# Nanobody variants against tubulin-specific chaperone A

A helical surface crowded with charged side chains is awkward to bind. Covering those charges strips away their water, and a binder has to repay that cost with well-placed partners and a close fit. The target here is tubulin-specific chaperone A from seed plants, and the binder is a 124-residue nanobody. All structures and all effects of sequence changes are inferred from computational prediction, not measured.

Target sequence: MEGIMATIRNLKIKTSTCKRIIKEFHSYEKEVEREAAKTADMKEKGADPYDLKQQENVLAESRMMIPDCRKRLEASLADLKGTLAELEESNQKEGPEIEDARSTTAEVDNFFQTTEG

Starting nanobody: QVQLVESGGGLVQPGGSLRLSCAASGFTFNRVIMNWVRQPPGKGLEWVSGIHPRGSAATYADSVEGRFTIIRDNDKKMVYLQMTSLKTEDTAVYYCAREDPYDDPLMYDPSAVEGQGTQVTVSS

Computed backbone of the complex, before any changes:
């Protein structure tokens, strides 16, 4: 039972990590949208070339956060799935932590299917 | 030397408000995500809120969304957590934590906490 309790605690942590990384991803998407719109507006209005170049660097930096965040989510999902499989092999298939982890796994799987396209 | 110093905690009744502060030094503050995490009594660390280096993208745990607001001031190297409609389940030690968006995110490990924290107690 002690090993199962420790695994359930680990499951909660990995579930929470996945949920947070999804929120971060969407936050970065919103940032990229804002920075892209700002860059487009500066181009339309004939902004100073130095200022535009600095803004383009900001936009490029913002865009790089997306694939990094996706990589982090992939790793966290693999850890979560492994922890779930460990509990299933120990015949631990019910409980609020396990239900939350399964729901989160489904959410992340759907996230990857809809964003790979 | 990296330092994160949390303050502003205290004893408050349910429904009350508090504003937590985090003073940062020893690193390039405007290049990191800043997070608030908390440790309820007898429980592990849980993530509360995070804010992008430029202050434009804030995220919240479902349990606090709508009640808490994270704010950063890059000039003063400060992060704040404005808490309202406090509940007894918000009782915890609150820590600020940094996350480098360009490196692997290890700061969600309970051992990655760098400050001493500030105690928030919500009790009748």
């Amino acid at each position: 039972m002690e090993g199962i309790m420790a695994t359930i605690r680990n499951l909660k942590i990995k579930t929470s990590t996945c949920k947070r990384i999804i929120k971060e991803f969407h936050s970065y998407e919103k940032e990229v949208e804002r920075e892209a719109a700002k860059t487009a507006d500066m181009k339309e209005k004939g902004a100073d070339p130095y200022d535009l170049k600095q803004q383009e660097n900001v936009l490029a930096e913002s865009r790089m956060m997306i694939p990094d965040c996706r990589k982090r989510l992939e790793a966290s999902l693999a850890d979560l799935k492994g922890t779930l499989a460990e509990l299933e092999e120990s015949n631990q298939k019910e409980g609020p932590e396990i239900e939350d982890a399964r729901s989160t796994t489904a959410e992340v799987d759907n996230f990857f299917q809809t964003t790979e396209g | 030397q990296v330092q994160l110093v949390e303050s502003g905690g205290g004893l408050v009744q349910p429904g009350g408000s508090l504003r937590l502060s985090c003073a940062a030094s020893g690193f390039t503050f405007n290049r990191v995500i800043m997070n608030w995490v908390r440790q309820p009594p007898g429980k592990g660390l849980e993530w509360v809120s995070g804010i992008h280096p430029r202050g434009s993208a804030a995220t919240y745990a479902d349990s606090v969304e709508g009640r808490f607001t994270i704010i950063r001031d890059n000039d003063k190297k400060m992060v704040y957590l404005q808490m309202t409609s406090l509940k007894t389940e918000d009782t915890a030690v609150y820590y600020c934590a940094r996350e480098d968006p360009y490196d692997d995110p290890l700061m969600y490990d309970p051992s990655a906490v760098e400050g001493q924290g500030t105690q928030v107690t919500v009790s009748s």

Numbering is sequential along each chain and follows no antibody scheme. Residues belong to the binder unless marked as the target's. Each mutant is built on and compared with the template, the best design so far.

## 1. H52->Y

H52 lies in CDR2, the second binding loop, and its contacts are unknown because the starting design has no reliable placement on the target. Should the binder carry tyrosine here, its predicted affinity falls. The mutant is just as hard to place, so no contact explains the drop.

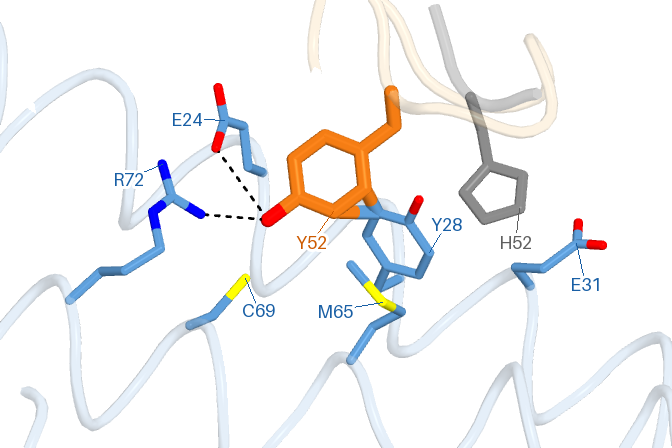
H52->Y, with the old side chain in gray, the new one in orange, and target residues including Y28, E31 and M65 in blue. Here and below, any dashes link polar atoms that lie close in one sampled model; only those that persist from model to model count as bonds in the text.

## 2. A57->R

A57 sits further along CDR2, also without assignable contacts. Bearing arginine here, the binder is predicted to bind less strongly. Its position remains uncertain, which leaves the cause open, and the starting design stays the template.

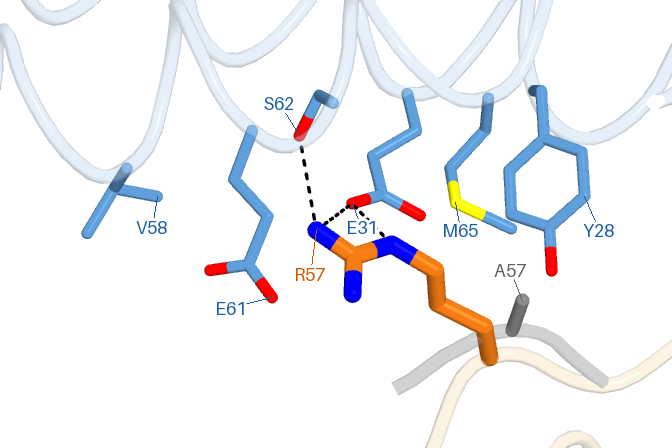
A57->R near target Y28, E31 and E61, with the old binder laid onto the new pose.

## 3. H52->R

This swap exchanges the histidine ring for a long, positively charged side chain. Modelled binding afterwards is weaker. Arginine could in principle pair with a target acid, but no trustworthy pose emerges to show such a pairing.

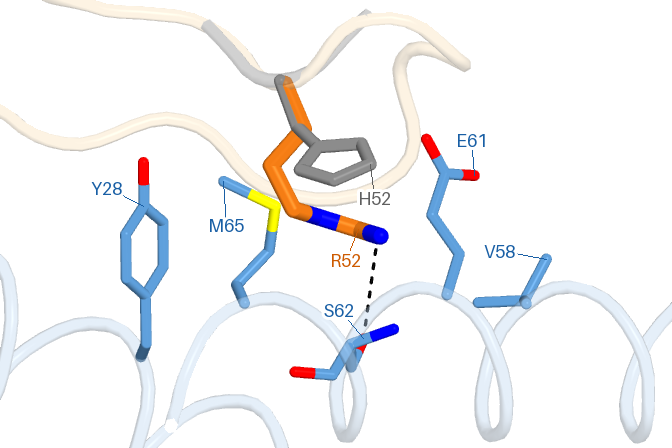
H52->R near target Y28, E61 and M65, with the old binder overlaid on the new pose.

## 4. H52->A

Here the same histidine is cut back to a methyl group. With this swap, predicted binding is greatly improved, and the mutant becomes the template. The binder now has a defined pose, in which A52 just grazes target Y28. So faint a contact is unlikely to supply much energy. Since tyrosine and arginine both fare poorly, the likelier explanation is that removing bulk lets the loop settle against the helix.

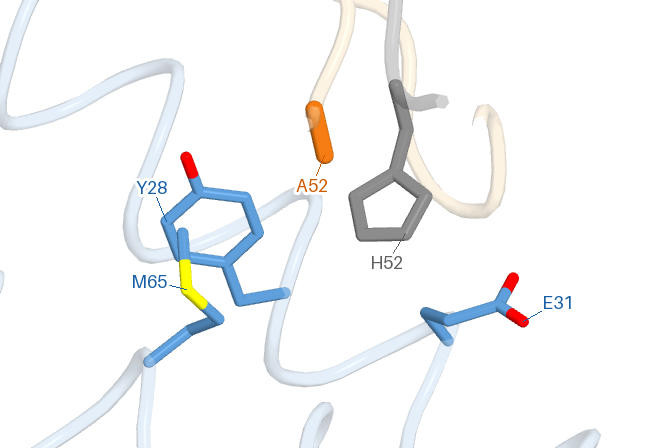
H52->A beside target Y28, E31 and M65.

## 5. I33->Y

I33, in CDR1, lightly brushes target E24, Y28 and R72. Should the binder carry tyrosine instead, its affinity is expected to fall sharply. The defined pose disappears. Light contact need not mean spare room, and the larger ring may crowd these neighbours.

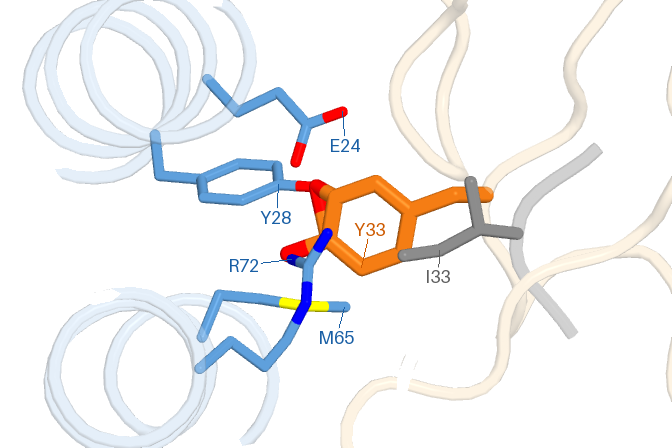
I33->Y among target E24, Y28, M65 and R72.

## 6. A58->H + E99->I

A58 makes a backbone hydrogen bond to target S27. E99, in CDR3, forms salt bridges with target R20 and R72 while lying near the like charge of target E24. Bearing both swaps, the binder is predicted to bind far less strongly and cannot be placed reliably. Losing two salt bridges plausibly outweighs any relief from repulsion, although the histidine may share the blame.

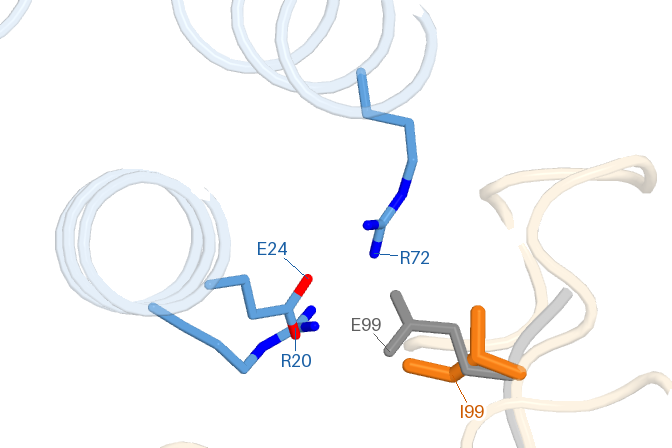
E99->I by target R20, E24 and R72, with the mutant laid onto the template's pose.

## 7. M107->I

M107, in CDR3, rests against target I13, K14 and D79. Computed binding after the swap to isoleucine is much weaker. I107 finds no consistent partner, and neighbouring Y108 loses its packing against target R20. Isoleucine is also hydrophobic, but it is shorter and branches next to the backbone, so it probably cannot follow methionine's path.

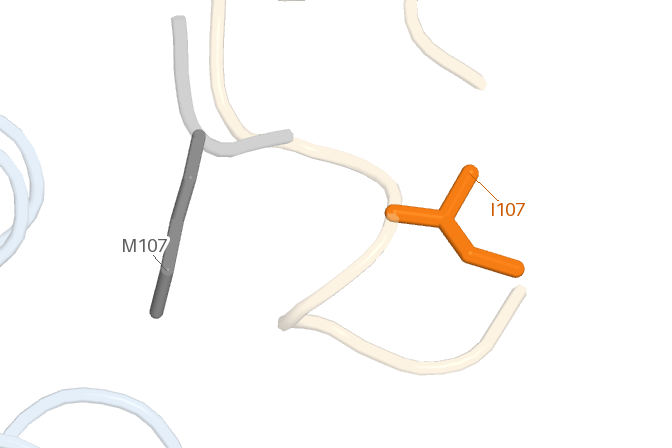
M107->I, with the old binder laid onto the new pose and no target residue near enough to draw.

## 8. A57->G + D103->N

In the template, A57 nestles against target S27 and Y28, while D103 in CDR3 only skims target R72. If both swaps were made, binding would be expected to suffer badly. G57 keeps only faint contact with target S27 and E31, and N103 still skims target R72. A52 gains packing against target Y28, but M107 loses target I13. The missing methyl, a looser backbone or the lost negative charge could each contribute.

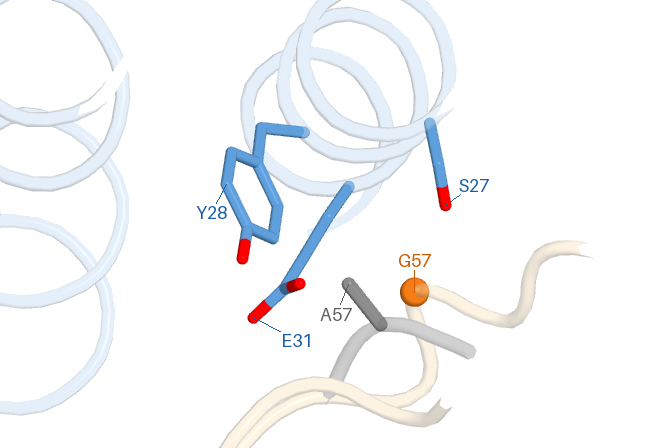
A57->G beside target S27, Y28 and E31.

## 9. M107->L

Leucine now replaces the methionine that lies against target I13, K14 and D79. Should the binder carry it, predicted affinity drops steeply. L107 does pack, but against target I13 and T17. With both branched replacements faring badly, methionine's slender, flexible shape seems to matter more than hydrophobicity alone.

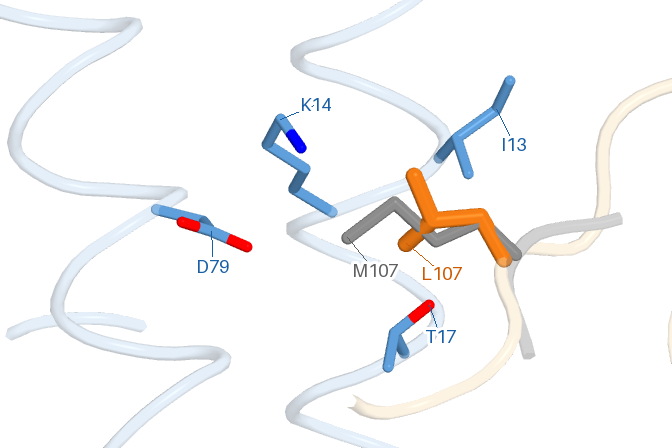
M107->L with target I13, K14, T17 and D79.

## 10. I33->N + P101->Y

I33 makes glancing contact with target E24, Y28 and R72, as does CDR3's P101 with target M65, D68 and R72. Bearing asparagine and tyrosine at these positions, the binder is modelled as binding far less strongly. No dependable pose remains. One swap makes a nonpolar side chain polar, and the other trades a backbone restraint for bulk, so either could be responsible.

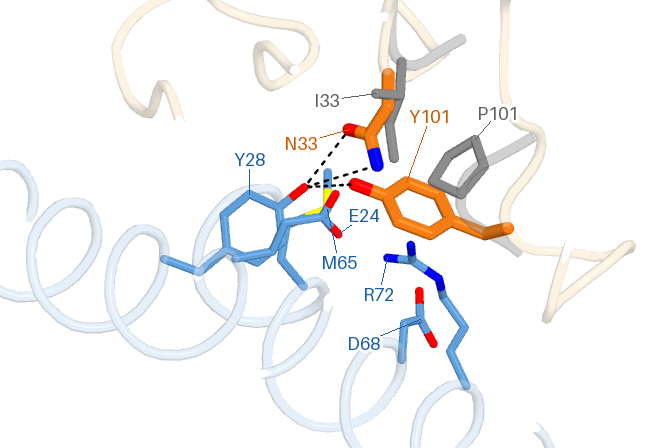
I33->N + P101->Y near target E24, Y28, M65, D68 and R72.

## 11. P53->L + D103->S

P53 in CDR2 just reaches target M65, and D103 just reaches target R72. Predicted binding after the pair of swaps is much weaker, and the placement becomes uncertain. Such slight contacts hardly explain the loss, which may instead reflect altered loop shape or charge.

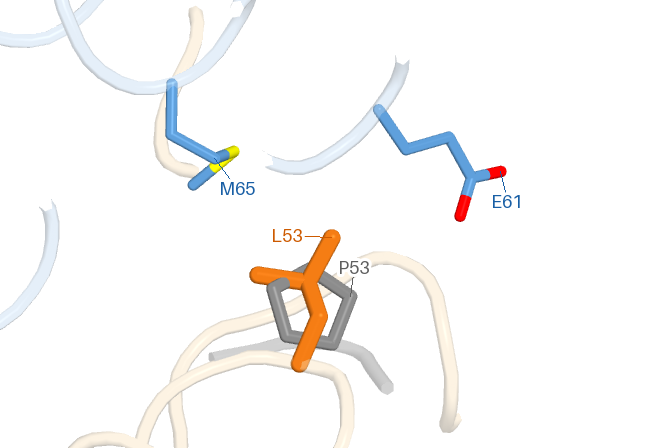
P53->L near target E61 and M65.

## 12. R54->M

R54, in CDR2, lies along target E61 and forms a salt bridge with it. If methionine were put here, modelled binding would be compromised. M54 still packs against target E61 and makes a backbone hydrogen bond to it, while I33 gains packing against target M65. These additions apparently fail to repay the lost charge pair.

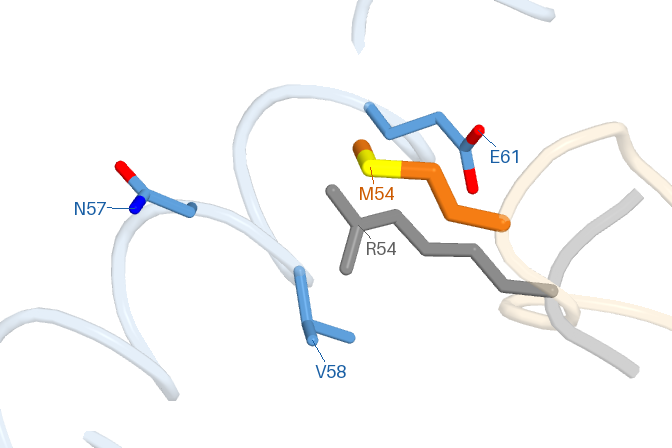
R54->M beside target N57, V58 and E61.

## 13. Y108->L

The ring of Y108, in CDR3, leans on target R20. Should the binder carry leucine here, its predicted affinity rises, and the swap joins A52 in the template. L108 itself only grazes target I13. Elsewhere, P101 gains a backbone hydrogen bond to target R72, and M107 exchanges target D79 for target T17. The benefit is probably indirect, with the smaller side chain letting CDR3 reseat.

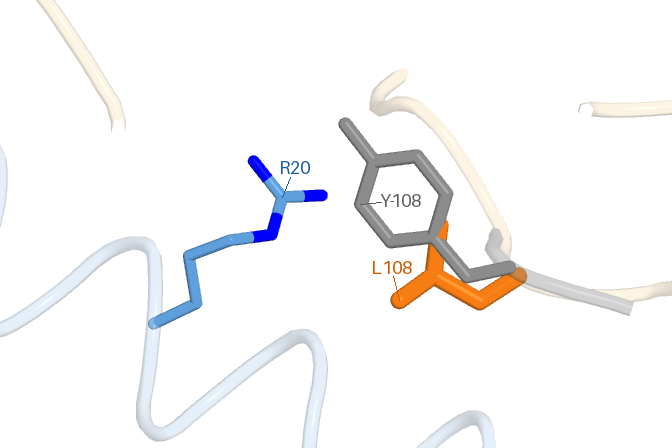
Y108->L next to target R20.

## 14. A52->N + P105->E

A52 is in faint contact with target Y28, and P105 in CDR3 sits against target T17, I21 and R72. Bearing both swaps, the binder is predicted to bind more strongly, and both enter the template.

The pose shifts. N52 packs against target Y28, while E105 lies on target I13 and T17 and forms a salt bridge with target K14, despite the like charge of nearby target D79. E65 gains a salt bridge to target K23, and D104 gains a salt bridge and a backbone hydrogen bond to target R20. In exchange, P53 and S56 lose their packing against target M65 and E31, respectively, and P101 loses its hydrogen bond to target R72. Better charge pairing is a plausible reason for the gain, but neither swap can be credited alone.

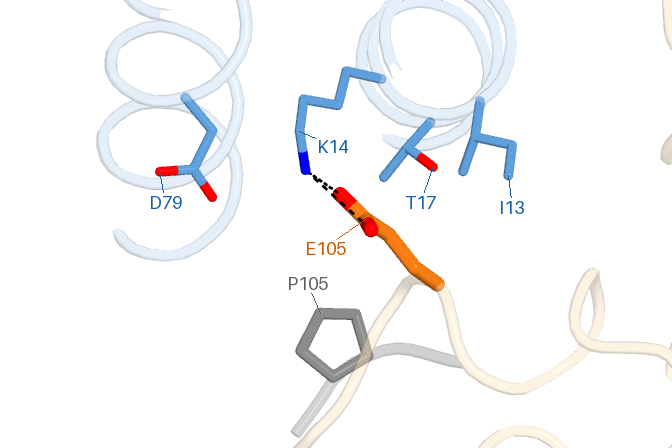
P105->E among target I13, K14, T17 and D79, with the old binder laid onto the new pose.

## 15. N52->R + E99->T

N52 rests on target Y28, and E99 bridges target R20 and R72 close to target E24. Computed binding after these swaps is far weaker, with no credible pose. Bulk at position 52 and loss of the acid at 99 both echo earlier setbacks, though their effects cannot be separated here.

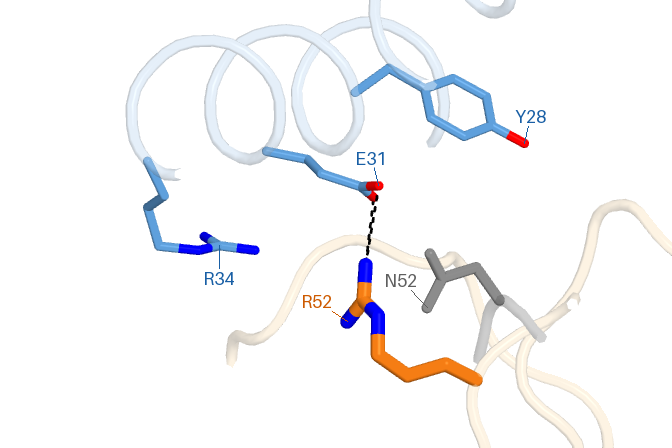
N52->R near target Y28, E31 and R34.

## 16. D104->F

D104, in CDR3, forms salt bridges with target R20 and R72, makes a backbone hydrogen bond to the former and packs against target I21. If phenylalanine took its place, predicted binding would be severely compromised. F104 keeps the hydrogen bond and lies against target I21 and R72, but both salt bridges vanish. This suggests that aromatic packing cannot replace a negative charge between these arginines.

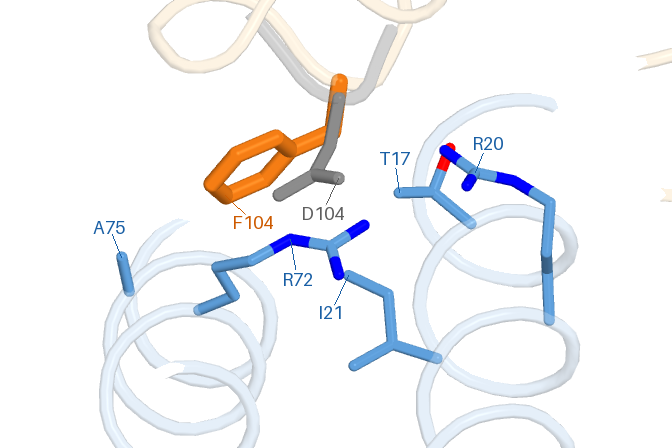
D104->F among target T17, R20, I21, R72 and A75.

## What the target wants from a binder

The best design is mutant 14, which differs from the start by H52->N + P105->E + Y108->L. It is predicted to bind far better than the start, with a confidently modelled interface.

Final nanobody: QVQLVESGGGLVQPGGSLRLSCAASGFTFNRVIMNWVRQPPGKGLEWVSGINPRGSAATYADSVEGRFTIIRDNDKKMVYLQMTSLKTEDTAVYYCAREDPYDDELMLDPSAVEGQGTQVTVSS

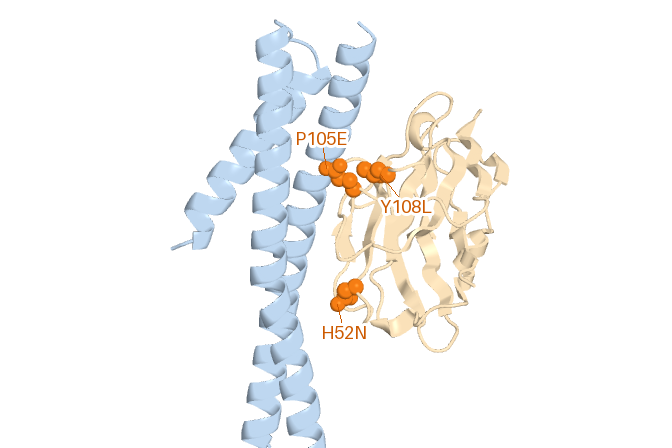
The whole final complex, with the target in pale blue, the binder in pale orange and the side chains that differ from the start as orange spheres.

The predictions favor acids facing the target's basic helical residues. E99 and D104 share target R20 and R72, E105 meets target K14, and D62 and E65 meet target K23. Further along the helix the charges reverse, and R54 pairs with target E31 and E35. Between these patches, W47 and T59 pack around target K23, and A57 rests on target S27. S56 and Y60 add hydrogen bonds.

They also favor a compact residue, alanine or asparagine, at position 52 beside target Y28, and leucine over tyrosine at 108. Methionine beats its branched replacements at 107, although that comparison precedes the shift in pose.

The swaps to avoid, by these predictions, add bulk at 33 or 52 or trade a paired charge for a hydrophobic group. Changes to A57, A58, P53, P101 and D103 also warrant caution, but most of that evidence comes from double mutants.